Side-chain replacements in a minibinder against a DUF3237 protein

The target is a bacterial DUF3237 domain-containing protein.

Target sequence: MKDHKFQMIRIGVPQAGATVRFTGETEKSYSRIRGIFVALPDPKIEYGATLSFKVGGQDVFDDDHDVRLITCGQGVAPNDKFFRFEEKLEASGNAFEGRYSDPSIEGVSYPYEAKVFLWLVNEEE

Starting binder sequence: LSEMMKQLVILAARLPPDNFEEYMAKYLVKMFKNAYKKAKGNKRKQRKVVRRYLRRLREYKKELPDIEDPKVRRMVERMLERTMRVLRKYQ

Backbone model:
Amino acid sequence: MKDHKFQMIRIGVPQAGATVRFTGETEKSYSRIRGIFVALPDPKIEYGATLSFKVGGQDVFDDDHDVRLITCGQGVAPNDKFFRFEEKLEASGNAFEGRYSDPSIEGVSYPYEAKVFLWLVNEEE
Amino acid sequence: LSEMMKQLVILAARLPPDNFEEYMAKYLVKMFKNAYKKAKGNKRKQRKVVRRYLRRLREYKKELPDIEDPKVRRMVERMLERTMRVLRKYQ
């Protein structure tokens, strides 16, 4: 039986055009980050939102990474929503950090919460 | 198609060419650079990293004919070629 977890990172976005820094640690009991997914409350936000992400001292996404590359439509099954990393990214309690930038799209309600999910697995999965 | 190529096809079909080609190439180059940096101080290992990543990209290029949509095929091809051009500078 596969052993996995979706670790959620909540990013509160207070106003149009905000850039919000986030930090944390991956769950210690899982060895690998298999994938990443960004959930947004309004699909319009995808058209301009960006995310940076660094884990264990390694840059994964540079500033201005278009979130459309790591999100998908609302009708996709949860396990199919993740952008999957080809390379091994170590979890095991590694610190991560990043920035989420709001695109200031007309008609978006503030504040809102962007959710970043890390798909954590052990190597044998 | 390999898992990575399936993912690339899905993204290329849903995104503007410039966004897909630029940001996916940047991601793959970053992954290469992380591995290259881990071999710092060992020229033999660095050359192996370069060869391993270039070989991987060439294998993906061999899958291109299996992509049915010619627009998507061209987008993935251009992205792979952009990535390879950067990696060749490290040979």
């Amino acid at each position: 039986m596969k052993d996995h977890k979706f670790q959620m990172i909540r990013i509160g976005v207070p106003q149009a055009g905000a850039t919000v820094r986030f930090t944390g640690e991956t769950e210690k009991s899982y060895s690998r980050i298999r994938g990443i997914f960004v959930a947004l409350p309004d699909p319009k936000i995808e058209y301009g939102a960006t995310l940076s992400f660094k884990v264990g001292g390694q840059d994964v996404f540079d500033d201005d990474h278009d979130v459309r590359l790591i999100t998908c439509g609302q009708g996709v099954a949860p396990n199919d929503k993740f952008f999957r990393f080809e390379e091994k990214l170590e979890a095991s309690g590694n610190a991560f950090e990043g920035r989420y930038s709001d695109p200031s799209i007309e008609g978006v309600s503030y504040p809102y919460e962007a959710k970043v999910f890390l798909w954590l697995v052990n190597e044998e999965e | 198609l390999s898992e990575m190529m399936k993912q690339l096809v899905i993204l290329a079909a849903r995104l503007p060419p410039d966004n897909f080609e630029e940001y996916m190439a940047k991601y793959l180059v970053k992954m290469f650079k992380n591995a290259y940096k881990k071999a710092k101080g060992n020229k033999r290992k660095q050359r192996k990293v370069v060869r391993r990543y270039l070989r991987r990209l060439r294998e993906y290029k061999k899958e291109l004919p299996d992509i049915e949509d010619p627009k998507v095929r061209r987008m993935v091809e251009r992205m792979l070629e952009r990535t390879m051009r950067v990696l060749r500078k490290y040979q």

Nothing here is measured: all structures and effects on binding are computed predictions.

If the binder takes on K38L, its predicted engagement with the target is essentially preserved. K38, on helix 2, only grazes target Q58, and leucine finds no lasting partner, so there appears to be little to lose or gain. The starting design remains the parent sequence, against which the next variant is judged.

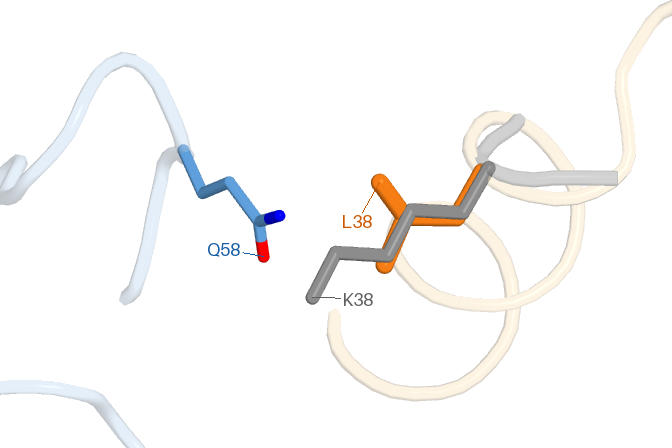
K38L beside target Q58, with the old side chain gray, the new one orange and target residues blue. In every panel, a dashed line is a polar contact in that particular model; only those that persist from model to model count as bonds in the text.

Once M24F is introduced, the modelled interaction weakens. Methionine reaches from helix 2 to both target L69 and F83, whereas phenylalanine meets only F83. A flexible chain probably fits this hydrophobic patch better than a rigid ring, and M24 stays.

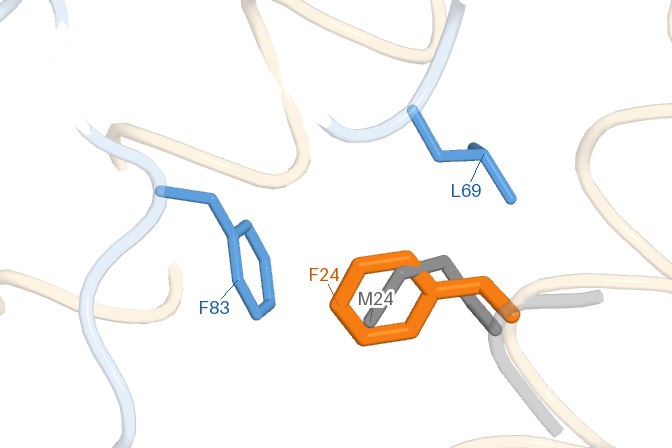
M24F with target L69 and F83.

There is reason to expect that L11Y with Y60N makes binding much weaker. In the parent sequence, L11 on helix 1 rests against target L69 and F83, while Y60 on helix 3 hydrogen-bonds to target E86. The variant cannot be placed reliably on the target. Crowding at position 11 and lost reach at position 60 are both plausible causes, and neither replacement is kept.

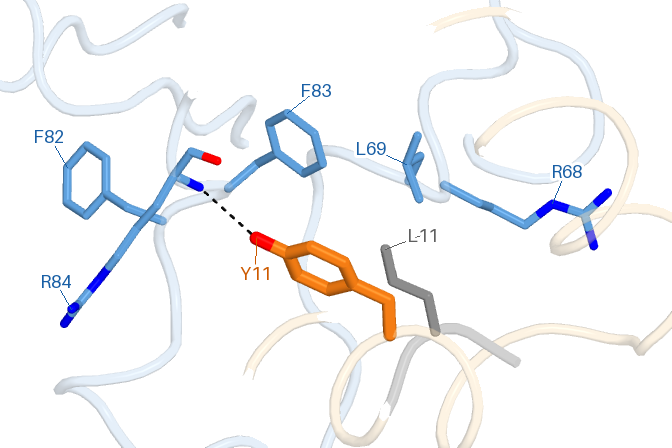
L11Y with target L69, F83 and their neighbors.

One would expect the variant carrying R56L and Y60F to bind far more weakly than the parent sequence. R56, on helix 3, forms salt bridges with target E86 and E87. The replacements remove both its charge and the hydroxyl of Y60, presumably leaving those carboxylates poorly matched. No dependable binding geometry emerges, and the pair is dropped.

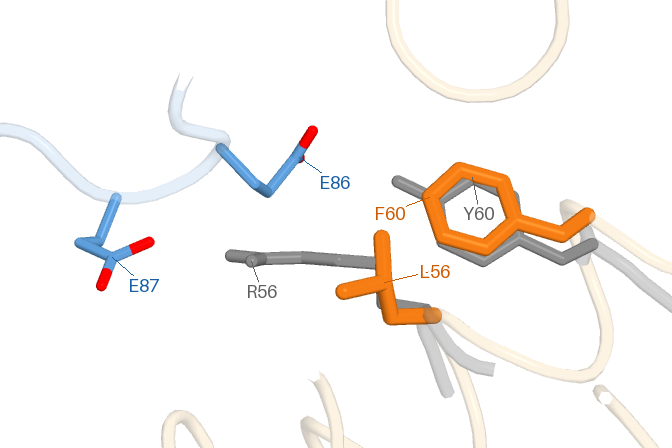
R56L and Y60F with target E86 and E87.

Applied to this binder, Y23N is predicted to benefit binding. The tyrosine on helix 2 lies against target H65, D66 and L69. Asparagine keeps the L69 contact and hydrogen-bonds to the backbone of D66, while binder Y27 gains a bond to the backbone of target E86. These bonds may outweigh some lost packing, including that around target E86 and E87. Y23N enters the parent sequence.

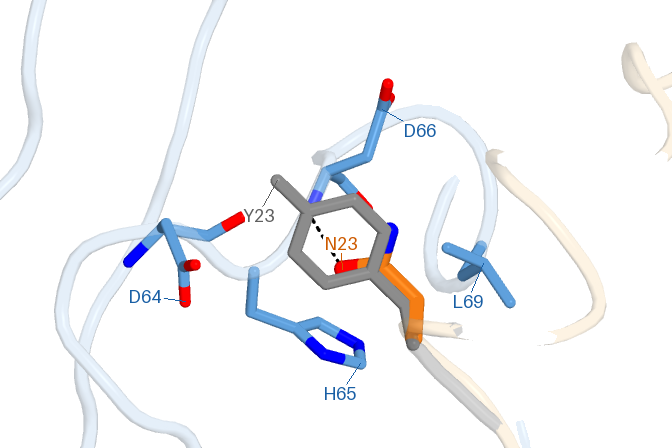
Y23N with target D64, H65, D66 and L69.

In the calculations, K30T is predicted to strengthen binding. The lysine, on helix 2, touches target D59 and forms a salt bridge with D62. Threonine exchanges that bridge for a hydrogen bond and nestles against target D59, V60 and D62. A short polar side chain seems to fit this acidic stretch more closely than a long charged one. K30T is carried forward.

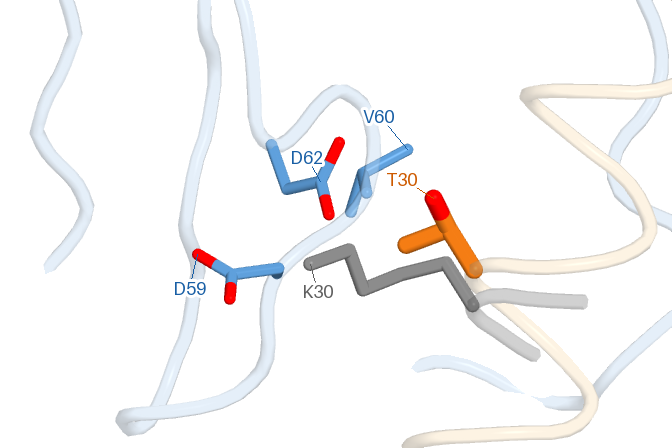
K30T with target D59, V60 and D62.

If the binder takes on L8Y and N34F, its engagement is expected to be enhanced. On helix 1, L8 has no stable target contact, but tyrosine reaches target E86 with a hydrogen bond. On helix 2, phenylalanine gives up the bond from N34 to the backbone of target D59, keeps contact with Q58 and adds the hydrophobic L89. Either replacement could account for the gain, and both join the parent sequence.

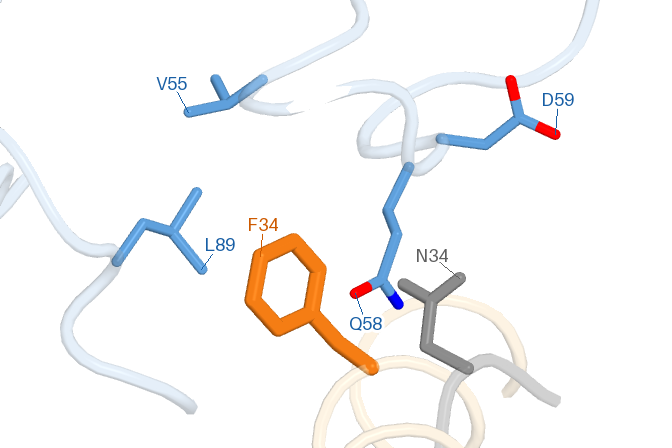
N34F with target V55, Q58, D59 and L89.

Once L11E and F20I are introduced, the computed interaction weakens sharply. Glutamate at position 11 still touches target L69 but loses F83, while isoleucine on helix 2 settles against L69, which F20 only brushes. A charge on this hydrophobic patch is probably costly, although F20I may share the blame. Neither is retained.

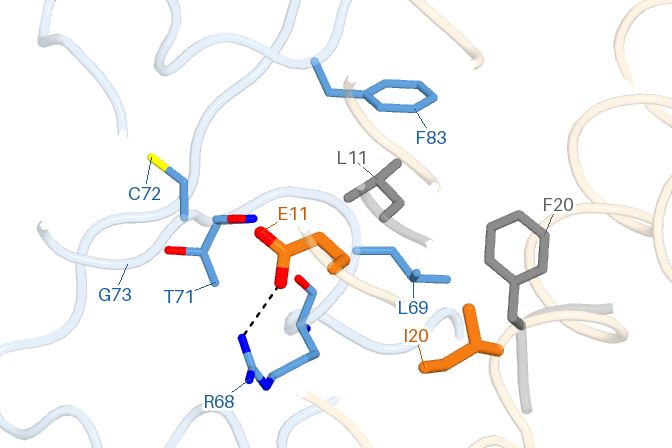
L11E and F20I with target R68, L69, F83 and nearby residues.

There is reason to expect much weaker binding from M4R with R56H. M4, on helix 1, lies against target R84 and E86; arginine instead bonds to the R84 backbone and pairs with the E86 carboxylate. Histidine at position 56, however, loses the salt bridges to target E86 and E87 and a hydrogen bond to the E86 backbone. The new ion pair apparently cannot compensate, and the variant is set aside.

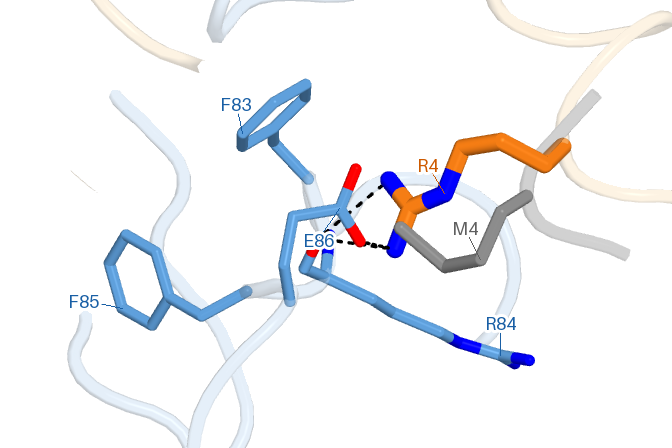
M4R with target F83, R84, F85 and E86.

One would expect the R56N variant to bind far less tightly than the parent sequence. Asparagine, short and neutral, keeps none of the arginine's contacts with target E86 and E87. This single replacement isolates position 56 and suggests that it needs reach together with positive charge. R56 stays.

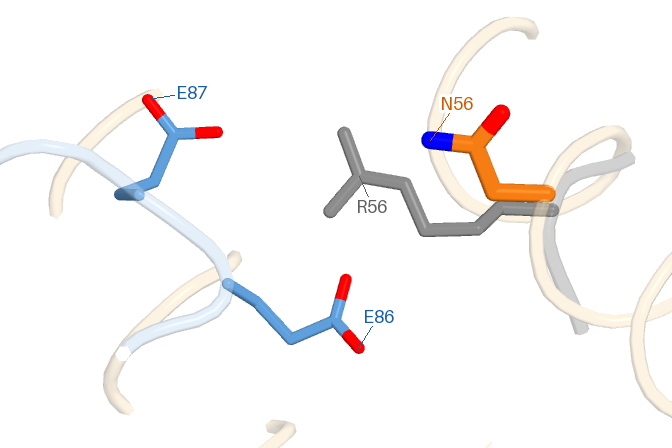
R56N with target E86 and E87.

Applied to this binder, N19V is predicted to be roughly neutral for binding. N19, on helix 2, hydrogen-bonds to target D66, whereas valine leans on target D66 and R68. The new packing seems to offset the lost bond, and the parent sequence is unchanged.

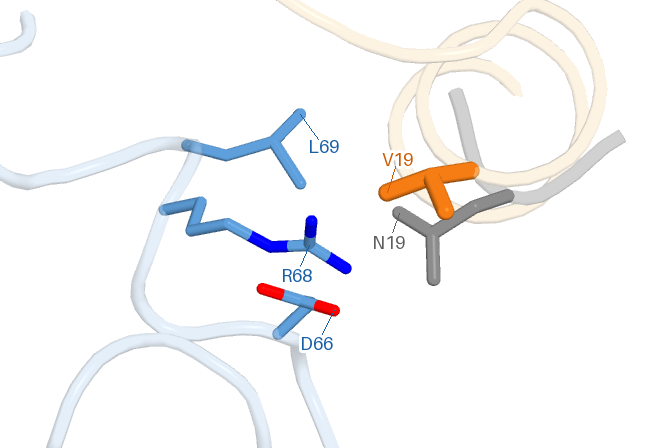
N19V with target D66, R68 and L69.

In the calculations, F34L with Y60F is predicted to weaken binding greatly. The smaller leucine keeps target Q58 but no longer reaches L89. Phenylalanine at position 60 still lies against target E86 but cannot hydrogen-bond to it. This variant does not separate the two losses, and it is not kept.

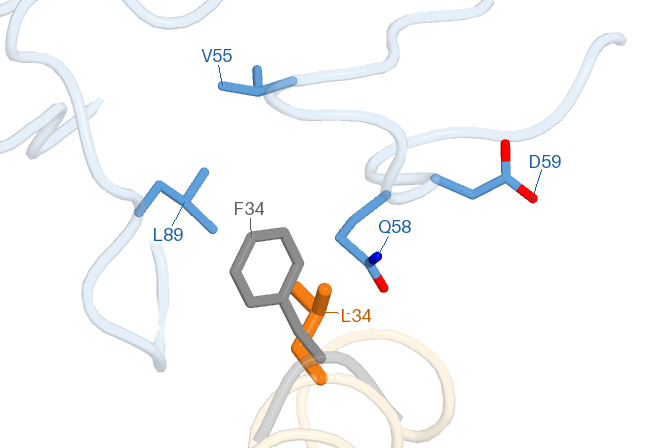
F34L with target V55, Q58, D59 and L89.

If the binder takes on Y60F alone, its predicted engagement is severely impaired. Without the hydroxyl, the hydrogen bond to target E86 disappears and the ring makes only glancing contact. That bond therefore appears important, and its loss may contribute in each earlier variant that replaces Y60. The tyrosine stays.

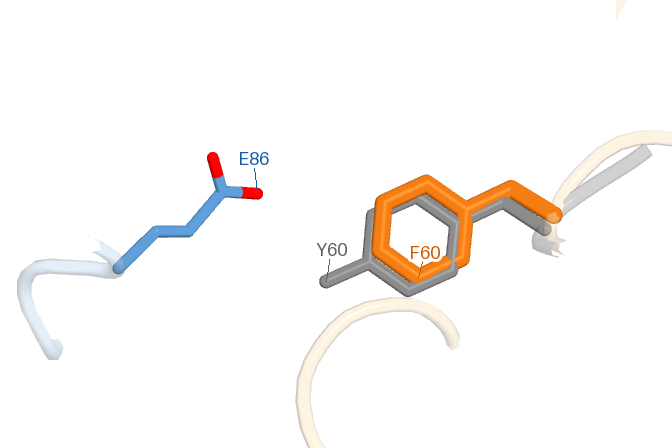
Y60F with target E86.

Once F20M is introduced, the modelled interaction weakens markedly. F20 only skims target L69 and methionine makes no persistent contact, so the contacts do not explain so large an effect. The ring may support the binder's own fold. F20 is retained.

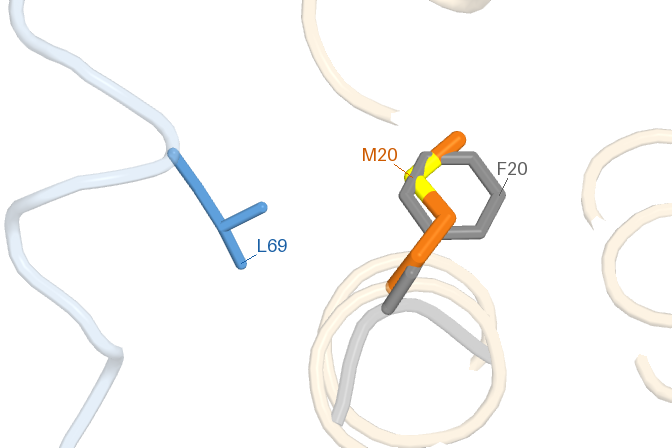
F20M with target L69.

There is reason to expect that K26A with R56E makes binding far weaker. Alanine removes the helix 2 lysine that pairs with target D63, and glutamate puts a negative charge where R56 meets target E86 and E87. Repulsion is a reasonable inference, but the variant has no trustworthy placement and the share due to K26A is unknown. Both are discarded.

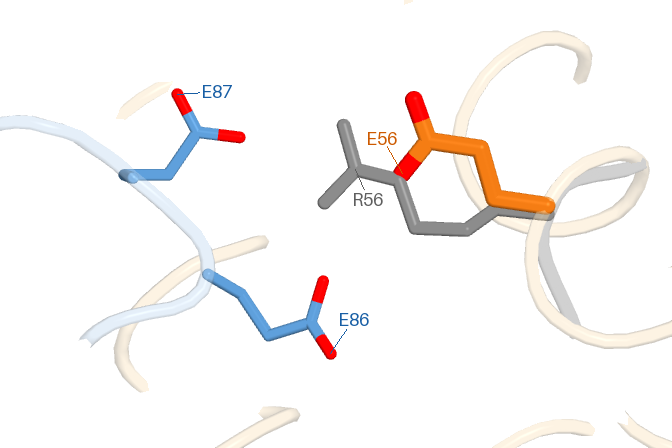
R56E with target E86 and E87, the variant laid onto the parent's pose.

One would expect the variant carrying L11I and N23H to bind more tightly than the parent sequence. Isoleucine preserves the hydrophobic contacts with target L69 and F83. Histidine keeps the asparagine's contact with target L69 and its bond to the D66 backbone, and adds packing against H65 and D66 and a backbone hydrogen bond with H65. It seems to combine the advantages of tyrosine and asparagine, although L11I may also contribute. Both are carried forward.

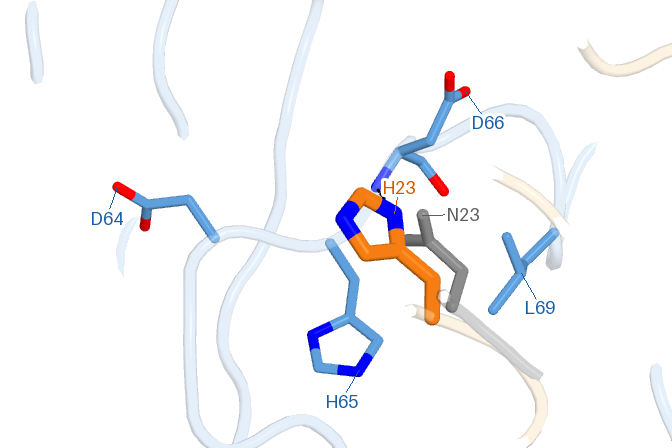
N23H with target D64, H65, D66 and L69.

Applied together, R14Y and P16Y are predicted to be highly detrimental to binding. R14, on helix 1, forms a salt bridge with target E46 and hydrogen bonds to the backbones of R68 and T71 and the T71 side chain. P16, in the binder's following loop, hardly reaches target R68. The variant adopts no reliable position on the target. Tyrosine is unlikely to reproduce the arginine's network, and removing proline may also loosen the loop. Neither replacement is adopted.

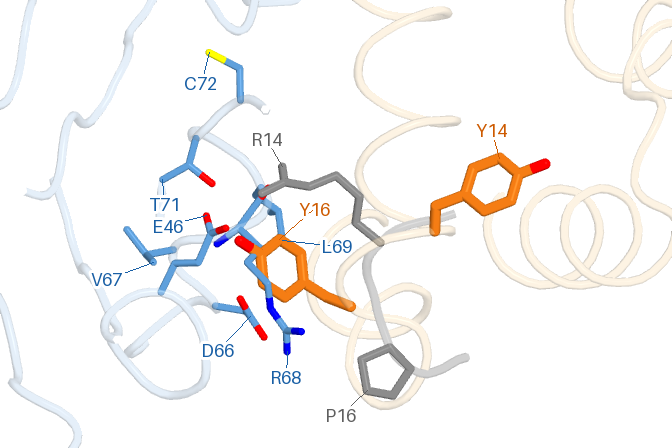
R14Y and P16Y near target E46, R68 and T71, the variant laid onto the parent's pose.

The best design of the series carries L8Y, L11I, Y23H, K30T and N34F, and is predicted to bind far better than the starting design.

Final binder sequence: LSEMMKQYVIIAARLPPDNFEEHMAKYLVTMFKFAYKKAKGNKRKQRKVVRRYLRRLREYKKELPDIEDPKVRRMVERMLERTMRVLRKYQ

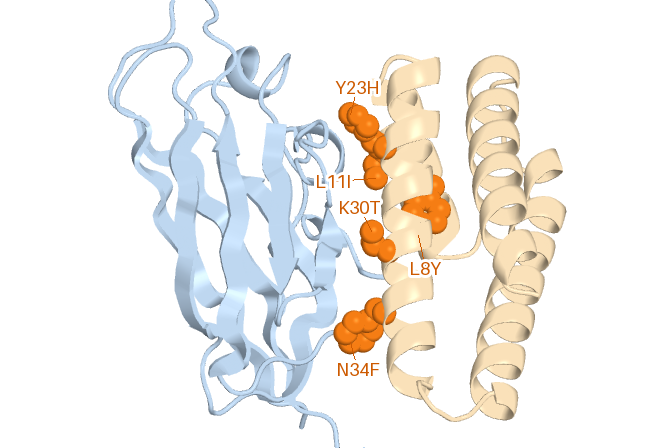
The final complex, with the target pale blue, the binder pale orange and the side chains that differ from the start as orange spheres.

The predictions favor a binder that meets target E86 and E87 with long side chains able to donate hydrogen bonds. Arginine at binder position 56 and tyrosine at 60 have the clearest support, since a single replacement of either is very costly, and tyrosine at 8 offers E86 a further partner. Against target L69 and F83, they favor leucine or isoleucine at binder position 11 and flexible methionine at 24, with phenylalanine retained at 20 despite its slight contact.

Along the target's stretch from D59 to D66, compact polar residues are favored: threonine at binder position 30, and histidine or asparagine at 23. Phenylalanine at 34, reaching target L89, and arginine at 14, pairing with target E46, also appear useful, though the evidence comes from paired replacements. Binder positions 19 and 38 tolerate the hydrophobic residues tried. The predictions argue against shortening the side chain or reversing the charge at 56, removing the hydroxyl at 60, placing a rigid ring at 24 and, less certainly, putting a charged or bulky aromatic residue at 11.